An aspartate at the end of a short helix marked this site on a bacterial DUF433 domain-containing protein. The starting antibody Fv met it with heavy CDR3, while heavy CDR2 lay along the neighbouring loops and the light chain faced the helix. All structures and binding effects here came from computation, and none was measured at the bench.

Target sequence: MIEWNQFIVIDSDIRGGKPCIKGTRITVYDVLEYMAGGMSEPEILADFPSLKPEHLRAVLAFAAQRERRLVMAMPHETAA

Starting Fv: VH: EVQLVQSGAEVKKPGSSVKVSCKASGYTFSDYPISWVRQAPGQGLEWMGEINLLEDFTYYAQKFQGRVTITADESTSTAYMELSSLRSEDTAVYYCARFGFRRNYADNYWGQGTLVTVSS VL: NFMLTQPHSVSESPGKTVTISCTRSSGSIGYPEVQWYQQRPGSAPTTVIYRNRNRPSGVPDRFSGSIDSSSNSASLTISGLKTEDEADYYCQSYDIDSKSWVFGGGTKLTVL

Computed backbone of the complex, before any changes:
């Protein structure tokens, strides 16, 4: 599984500190909204030809990990 | 309304460079790529390259690789195309254009064109 | 890499219908989508069809676009021809492999 931290950066000077694909101004949320709007992976890559499938997988991995931490954070925080 | 307004006509000597500007208005400049297309007298449309500010990347047609530089200034909403080592066959009208992508559903738009004449 | 091939010229009488073809040399036409531009002499191109068949605001419904997968071509159809339709017409699509926009060679429409 792809490690999203190789591909996603948070920089307070870029897009108001929203998580972005490294080296771009494309936010994780932009990509998620394109997918939710019905765009397939090939369609997104055609709109952003410099991106590769691993960038899109990193967006999904980031989102999945964030959702898991928001919902299931109690077991980790309590164990600490 | 979306507008792309280009700089005025230029007359250049062979071997020099030209830089054409394209000022965008009516939309969020960084949301759409800007392409450059040229048209020699009596000829068809020829894509030169484009800058995509969201990707922070610039694409060039193979024919122009090494001679063309496309840049943008977000603070002035202006794109630029610079063509170096000019020859007489570079005489053309140069257009900037915003071509729509699936993510945005917007219409395509063209600048008014900039005539560049290269003569000895 | 692909090319888009258009007839060099077409002509037709006012009130009639004309179809301008745009044939893709390799790979399937229709995605990335096809645009059509009208260019009158001395003017910048303007969009008459985008994303295969959509008309921008202000373009009359007598302009229509279509895709024919069997001939691997797009078509621009102009019905009820008017003398002001006399122009050059270009198709365009995106080449994902070369990361480049591709134009057809252009078609001169004469309205006689």
């Amino acid at each position: 599984m792809i490690e999203w931290n190789q591909f996603i950066v948070i920089d307070s000077d870029i897009r108001g500190g929203k998580p972005c694909i490294k080296g771009t101004r494309i936010t994780v949320y932009d990509v998620l909204e394109y997918m939710a709007g019905g765009m397939s992976e090939p369609e997104i890559l055609a709109d952003f030809p410099s991106l590769k499938p691993e960038h899109l997988r990193a967006v999904l991995a980031f989102a999945a990990q964030r959702e898991r931490r928001l919902v299931m954070a109690m077991p980790h925080e309590t164990a600490a | 309304e979306v507008q792309l307004v280009q700089s005025g006509a230029e007359v250049k000597k062979p071997g020099s460079s030209v830089k054409v500007s394209c000022k965008a208005s009516g939309y969020t400049f960084s949301d759409y790529p800007i392409s450059w297309v040229r048209q020699a007298p009596g000829q068809g449309l020829e894509w030169m390259g484009e800058i995509n500010l969201l990707e922070d990347f610039t694409y060039y047609a193979q024919k122009f690789q090494g001679r063309v530089t496309i840049t943008a200034d977000e603070s002035t909403s202006t794109a630029y195309m610079e063509l170096s080592s000019l020859r007489s066959e570079d005489t053309a009208v140069y257009y900037c254009a915003r071509f729509g992508f699936r993510r945005n559903y917007a219409d395509n738009y063209w600048g008014q064109g900039t005539l560049v004449t290269v003569s000895s | 890499n692909f090319m888009l091939t258009q007839p060099h010229s077409v002509s037709e009488s006012p009130g009639k219908t004309v179809t301008i073809s745009c044939t893709r040399s390799s790979g399937s036409i229709g995605y990335p989508e096809v645009q059509w531009y009208q260019q009158r002499p001395g003017s910048a191109p303007t969009t008459v069809i985008y994303r295969n068949r959509n008309r921008p605001s202000g373009v009359p419904d007598r302009f229509s676009g279509s895709i024919d997968s069997s001939s691997n071509s797009a078509s621009l159809t102009i019905s009820g021809l008017k003398t002001e339709d006399e122009a050059d017409y270009y198709c365009q699509s995106y080449d994902i492999d070369s990361k480049s926009w591709v134009f057809g060679g252009g078609t001169k429409l004469t309205v006689l």

Numbering ran sequentially along each chain, without an antibody scheme. Residues labelled heavy or light belonged to the binder, and all others to the target. Each mutant was built on and compared with the incumbent, the best design up to that point.

The first mutant combined light Tyr31→Phe and light Glu33→Pro in CDR1. The tyrosine had rested against target Glu43, while the glutamate had no steady partner. This binder was predicted to bind far more avidly than the start and became the incumbent. Light Pro33 now lay against Glu43, light Phe31 grazed Pro42, and heavy Leu54 lost its backbone hydrogen bond to Arg25. Removing a negative charge near Glu43 plausibly helped, though this comparison could not separate the edits.

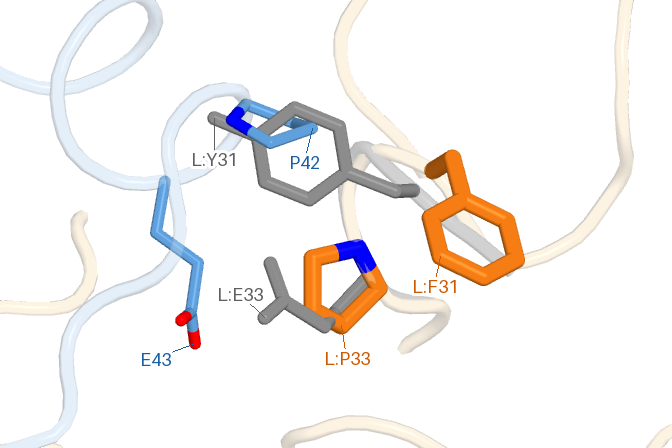
Light Tyr31→Phe and Glu33→Pro beside target Pro42 and Glu43, with old side chains gray, new ones orange and target residues blue. In every panel, a dashed line is a polar contact in that particular model; the description keeps to bonds found in a majority of the models.

Light Trp101→Glu replaced a CDR3 residue that only brushed target Ala46. In the model it appeared to impair binding severely, and it was dropped. The glutamate found no lasting contact and the pose shifted. The tryptophan may have braced the surrounding loops, and an acid probably suited this acidic helix poorly.

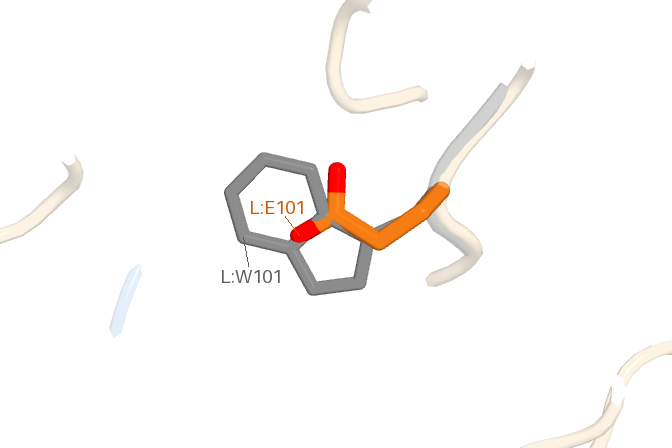
Light Trp101→Glu, with the old binder overlaid on the new pose and no target residue near enough to draw.

Light Arg51→Leu altered the CDR2 residue that formed a salt bridge with target Glu43. With it in place, the binder was predicted to underperform the incumbent, so the arginine stayed. Leucine scarcely reached Glu43, and contacts gained by the heavy chain apparently did not make up for the missing charge pair.

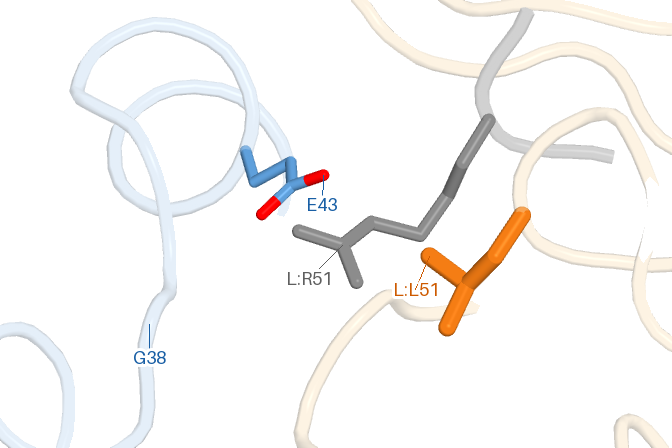
Light Arg51→Leu with target Gly38 and Glu43.

Light Pro32→Leu changed a CDR1 residue that sat against target Pro42. The computed binding call was an improvement, and this mutant became the incumbent. Leucine spanned Pro42, Glu43 and Ala46, and heavy Leu54 recovered its backbone bond to Arg25. The longer nonpolar side chain probably covered more of the helix face.

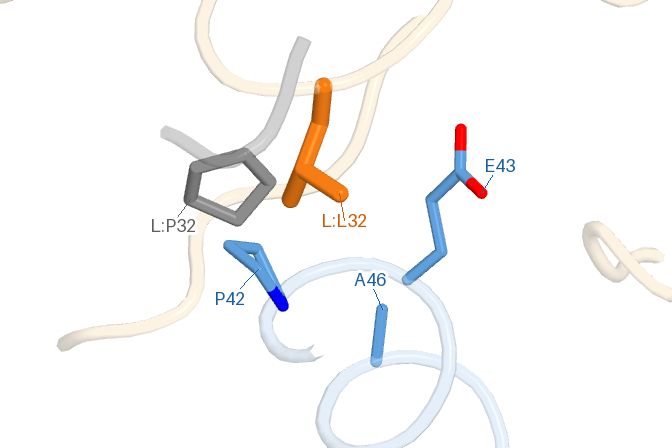
Light Pro32→Leu with target Pro42, Glu43 and Ala46.

Heavy Phe101→Thr came with light Phe31→Ser. The heavy residue had contacted target Glu43 and Ala46 and bonded to Asp47 through its backbone, while the light one had leaned on Pro42. The prediction left the incumbent the better binder. Heavy Thr101 only grazed Asp47, as light Ser31 did Pro42. Lost aromatic packing was the likely cost, though neither edit was tested alone.

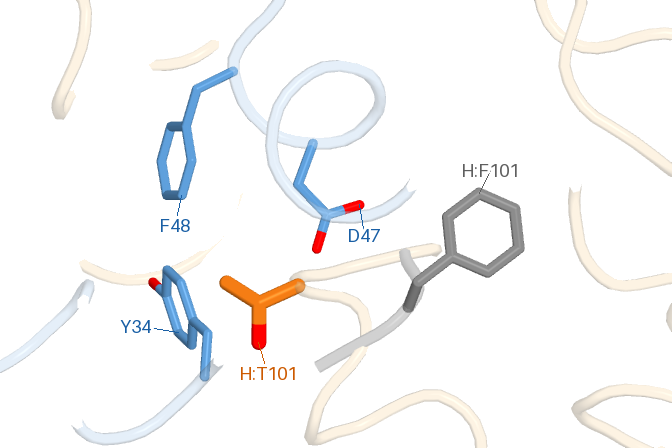
Heavy Phe101→Thr with target Tyr34, Asp47 and Phe48, the old binder overlaid on the new pose.

Light Phe31→Tyr returned a hydroxyl to the ring resting on target Pro42. The modelled grip was about the same, and phenylalanine was retained. Tyrosine met Pro42 too, so the hydroxyl seemed unimportant. This pointed to light Glu33→Pro as the source of the first mutant's gain, although the neighbouring residue had since changed.

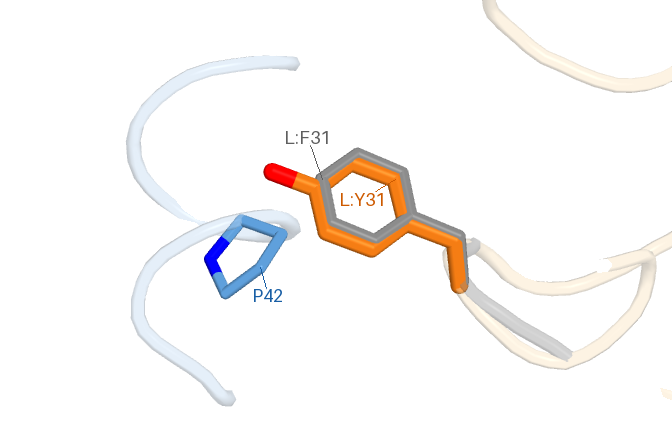
Light Phe31→Tyr with target Pro42.

Heavy Glu55→Ile replaced a CDR2 residue that lay against target Phe48 and hydrogen-bonded to both the backbone and side chain of Ser50. This binder was expected to bind less avidly than the incumbent and was set aside. Isoleucine touched Thr24, Ile26 and Phe48, but that packing seemed a poor exchange for the hydrogen bonds.

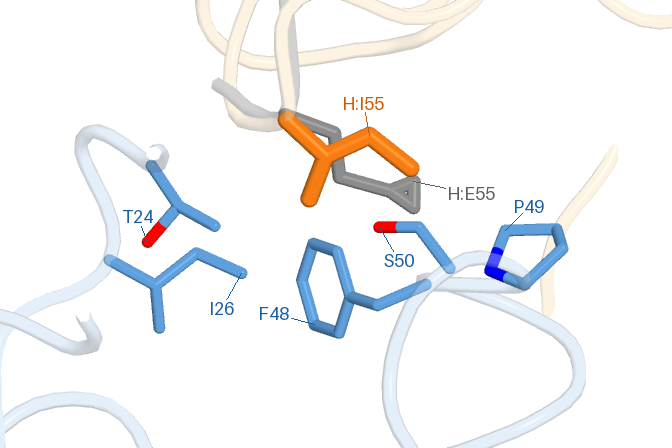
Heavy Glu55→Ile with target Thr24, Ile26, Phe48, Pro49 and Ser50.

Heavy Arg103→Ile changed a CDR3 residue that, in the incumbent, touched target Gly37 and bonded to its backbone. It appeared to have no real effect on predicted binding and was not adopted. Isoleucine made no steady contact, which suggested that the link to Gly37 was worth little.

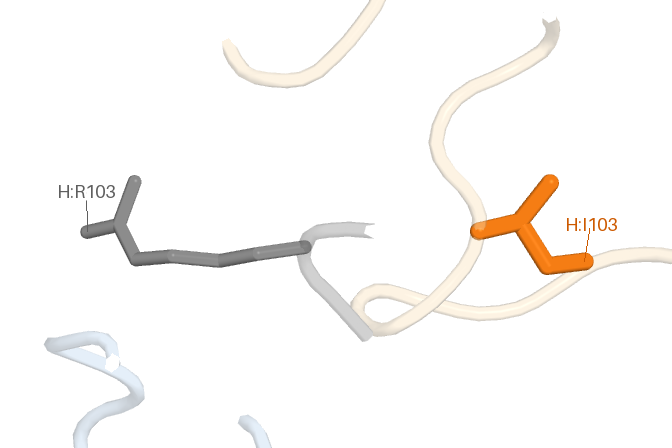
Heavy Arg103→Ile, with the old binder overlaid on the new pose and no target residue within drawing range.

Heavy Gly100→His was paired with heavy Arg102→Ala. The glycine had skimmed target Asp47. The arginine had lain against Tyr34, Met39 and Phe48, holding Asp47 by a salt bridge and a backbone hydrogen bond. With both edits, the binder matched the incumbent in the model, and neither was kept. Histidine settled against Asp47, while alanine retained Tyr34, Met39 and the backbone bond. Either the salt bridge was dispensable or histidine compensated for it.

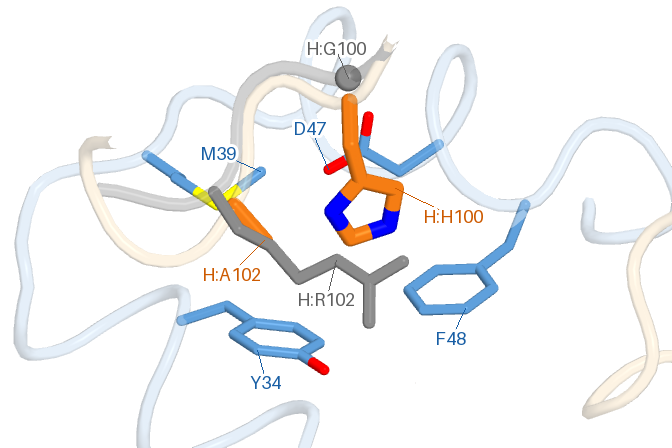
Heavy Gly100→His and Arg102→Ala with target Tyr34, Met39, Asp47 and Phe48.

Heavy Ser30→Asp put an acid at a CDR1 position in faint contact with target Arg25. The computed call was unchanged binding, and serine stayed. The aspartate formed no stable pair with Arg25, presumably because it lay too far toward the rim.

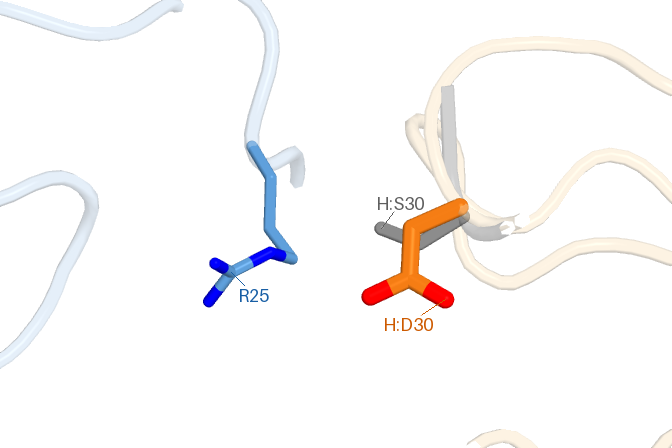
Heavy Ser30→Asp with target Arg25.

Heavy Phe57→Gln replaced a CDR2 ring that had no steady target contact in the incumbent. The mutant was predicted to outperform the incumbent and took its place. Glutamine only brushed Ser50, and light Lys99 lost its hydrogen bond to the Pro49 backbone. These contacts did not explain the gain.

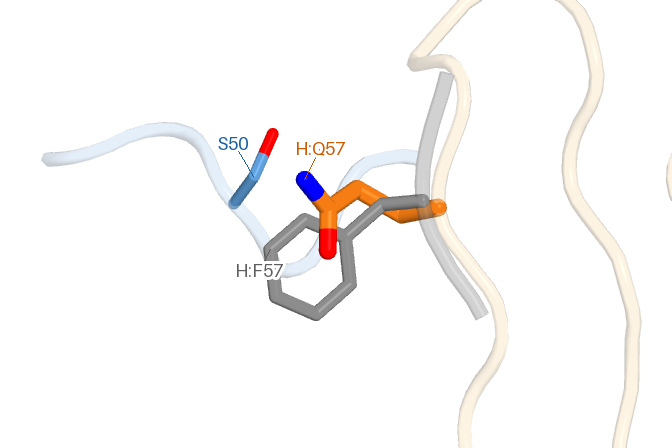
Heavy Phe57→Gln with target Ser50.

Light Leu32→Asp and light Ile96→Val were made together. The leucine had covered target Pro42, Glu43 and Ala46, and the isoleucine had touched Pro42. The modelled grip was far worse, and the pair was discarded. Neither new residue kept a steady contact. Trading a nonpolar patch for a negative charge near Glu43 looked the harsher change, though this mutant alone could not assign blame.

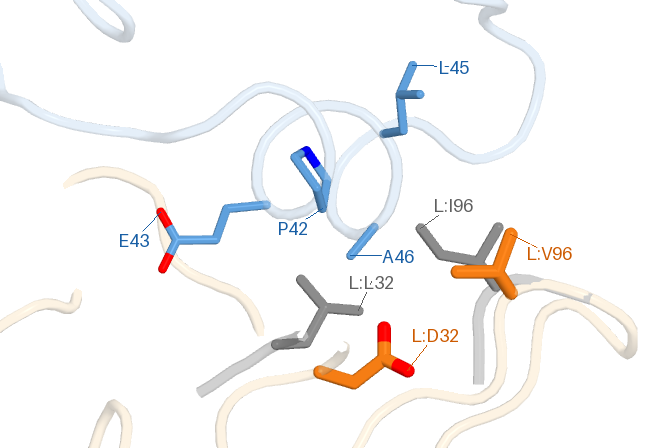
Light Leu32→Asp and Ile96→Val with target Pro42, Glu43, Leu45 and Ala46.

Light Tyr94→Ser shortened a CDR3 residue that pressed on target Ala46. This binder was predicted to bind far less avidly than the incumbent, which stood. Serine lost touch with the target, and heavy Leu53 and heavy Glu74 both lost their bonds to Arg25. The ring may therefore have helped seat the whole Fv as well as covering Ala46.

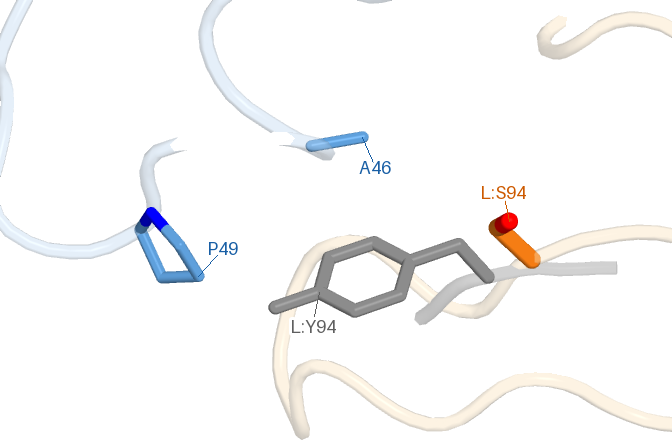
Light Tyr94→Ser with target Ala46 and Pro49.

Light Ile96→Val, on its own, trimmed the side chain touching target Pro42. It appeared to leave computed binding about where it was, and isoleucine remained. Valine gave up the contact at little cost, which implicated light Leu32→Asp in the earlier pair's large loss.

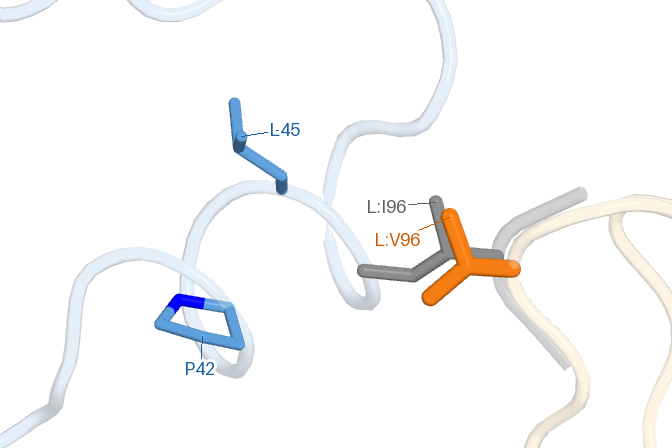
Light Ile96→Val with target Pro42 and Leu45.

Heavy Arg102→Ala was also made singly, removing the side chain that contacted target Tyr34, Met39 and Phe48 and paired with Asp47. The binder was predicted to match the incumbent, which was retained. Alanine again kept Tyr34, Met39 and the backbone bond to Asp47. The salt bridge thus seemed dispensable even without a histidine at heavy position 100.

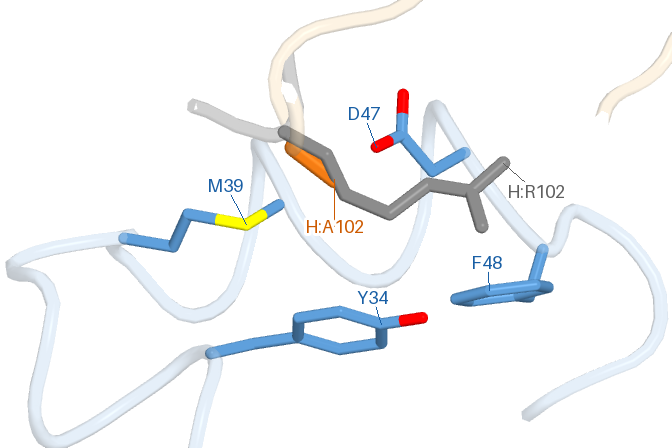
Heavy Arg102→Ala with target Tyr34, Met39, Asp47 and Phe48.

Heavy Gly100→Arg accompanied light Leu32→Asn. The glycine had just reached target Asp47, and the leucine had spanned Pro42, Glu43 and Ala46. The computed call was greatly weakened binding, and both edits were dropped. Arginine gained a salt bridge and a hydrogen bond to Asp47, but heavy Phe101 lost its hold on the helix, and asparagine merely grazed Pro42 and Ala46. Losing the leucine fitted the earlier pattern, though the arginine may also have disturbed its own loop.

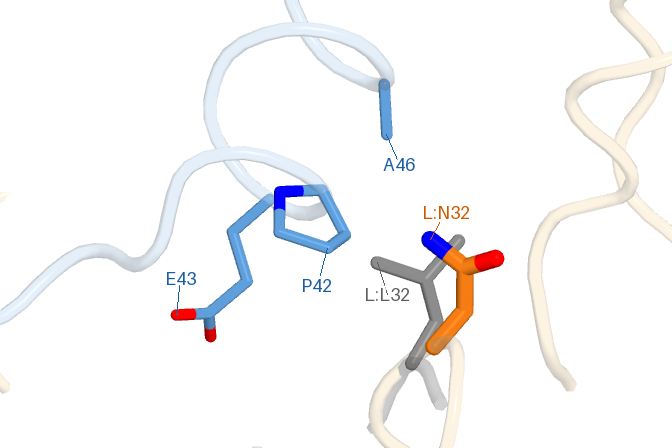
Light Leu32→Asn with target Pro42, Glu43 and Ala46.

Heavy Glu55→Tyr was combined with heavy Phe101→Lys. The glutamate had engaged target Phe48 and Ser50, and the phenylalanine Glu43, Ala46 and Asp47. The incumbent remained by far the better predicted binder. In a shifted pose, tyrosine lay against Arg25, Ile26 and Phe48 and hydrogen-bonded to Asp30, while lysine touched only Asp47. Heavy CDR2 also lost hydrogen bonds to Arg25 and Asp47. Both positions had featured in earlier losses, so either edit could have contributed.

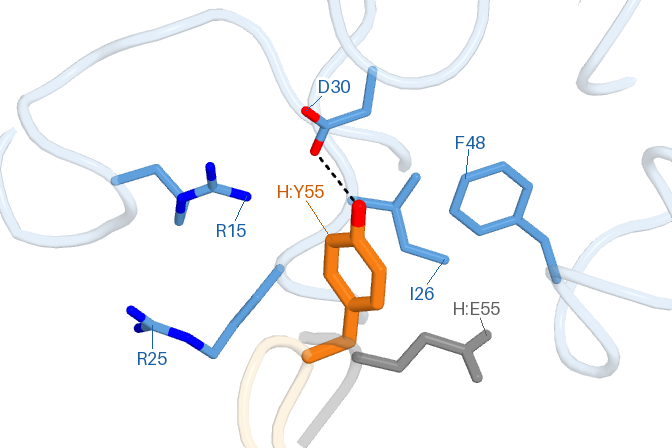
Heavy Glu55→Tyr with target Arg15, Arg25, Ile26, Asp30 and Phe48, the old binder overlaid on the new pose.

The best design overall was the incumbent carrying light Tyr31→Phe, light Pro32→Leu, light Glu33→Pro and heavy Phe57→Gln. It was predicted to bind far better than the start, and its interface was modelled with confidence.

Final Fv: VH: EVQLVQSGAEVKKPGSSVKVSCKASGYTFSDYPISWVRQAPGQGLEWMGEINLLEDQTYYAQKFQGRVTITADESTSTAYMELSSLRSEDTAVYYCARFGFRRNYADNYWGQGTLVTVSS VL: NFMLTQPHSVSESPGKTVTISCTRSSGSIGFLPVQWYQQRPGSAPTTVIYRNRNRPSGVPDRFSGSIDSSSNSASLTISGLKTEDEADYYCQSYDIDSKSWVFGGGTKLTVL

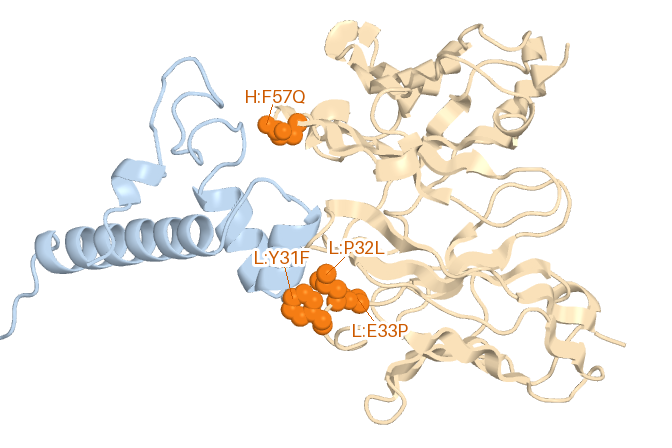
The final complex, with the target pale blue, the binder pale orange and side chains differing from the start as orange spheres.

The predictions favored nonpolar cover over the helix face formed by target Pro42, Glu43 and Ala46. That meant leucine at light 32, tyrosine at light 94 and tryptophan nearby at light 101. Proline at light 33 and phenylalanine at heavy 101 also seemed preferred, on evidence from paired edits. The favored polar anchors were light Arg51, paired with Glu43, and heavy Glu55, hydrogen-bonded to Ser50. Glutamine was preferred to phenylalanine at heavy 57, for unclear reasons.

Around target Asp47, designs that fared well could do without the salt bridge from heavy Arg102, whose backbone bond persisted with alanine. Heavy 30 and 103 and light 31 and 96 also tolerated the single edits tried. The predictions disfavored acidic light-chain residues facing the acidic helix, small or polar replacements for the large side chains covering it, and hydrophobic substitutes for the anchors to Glu43 and Ser50.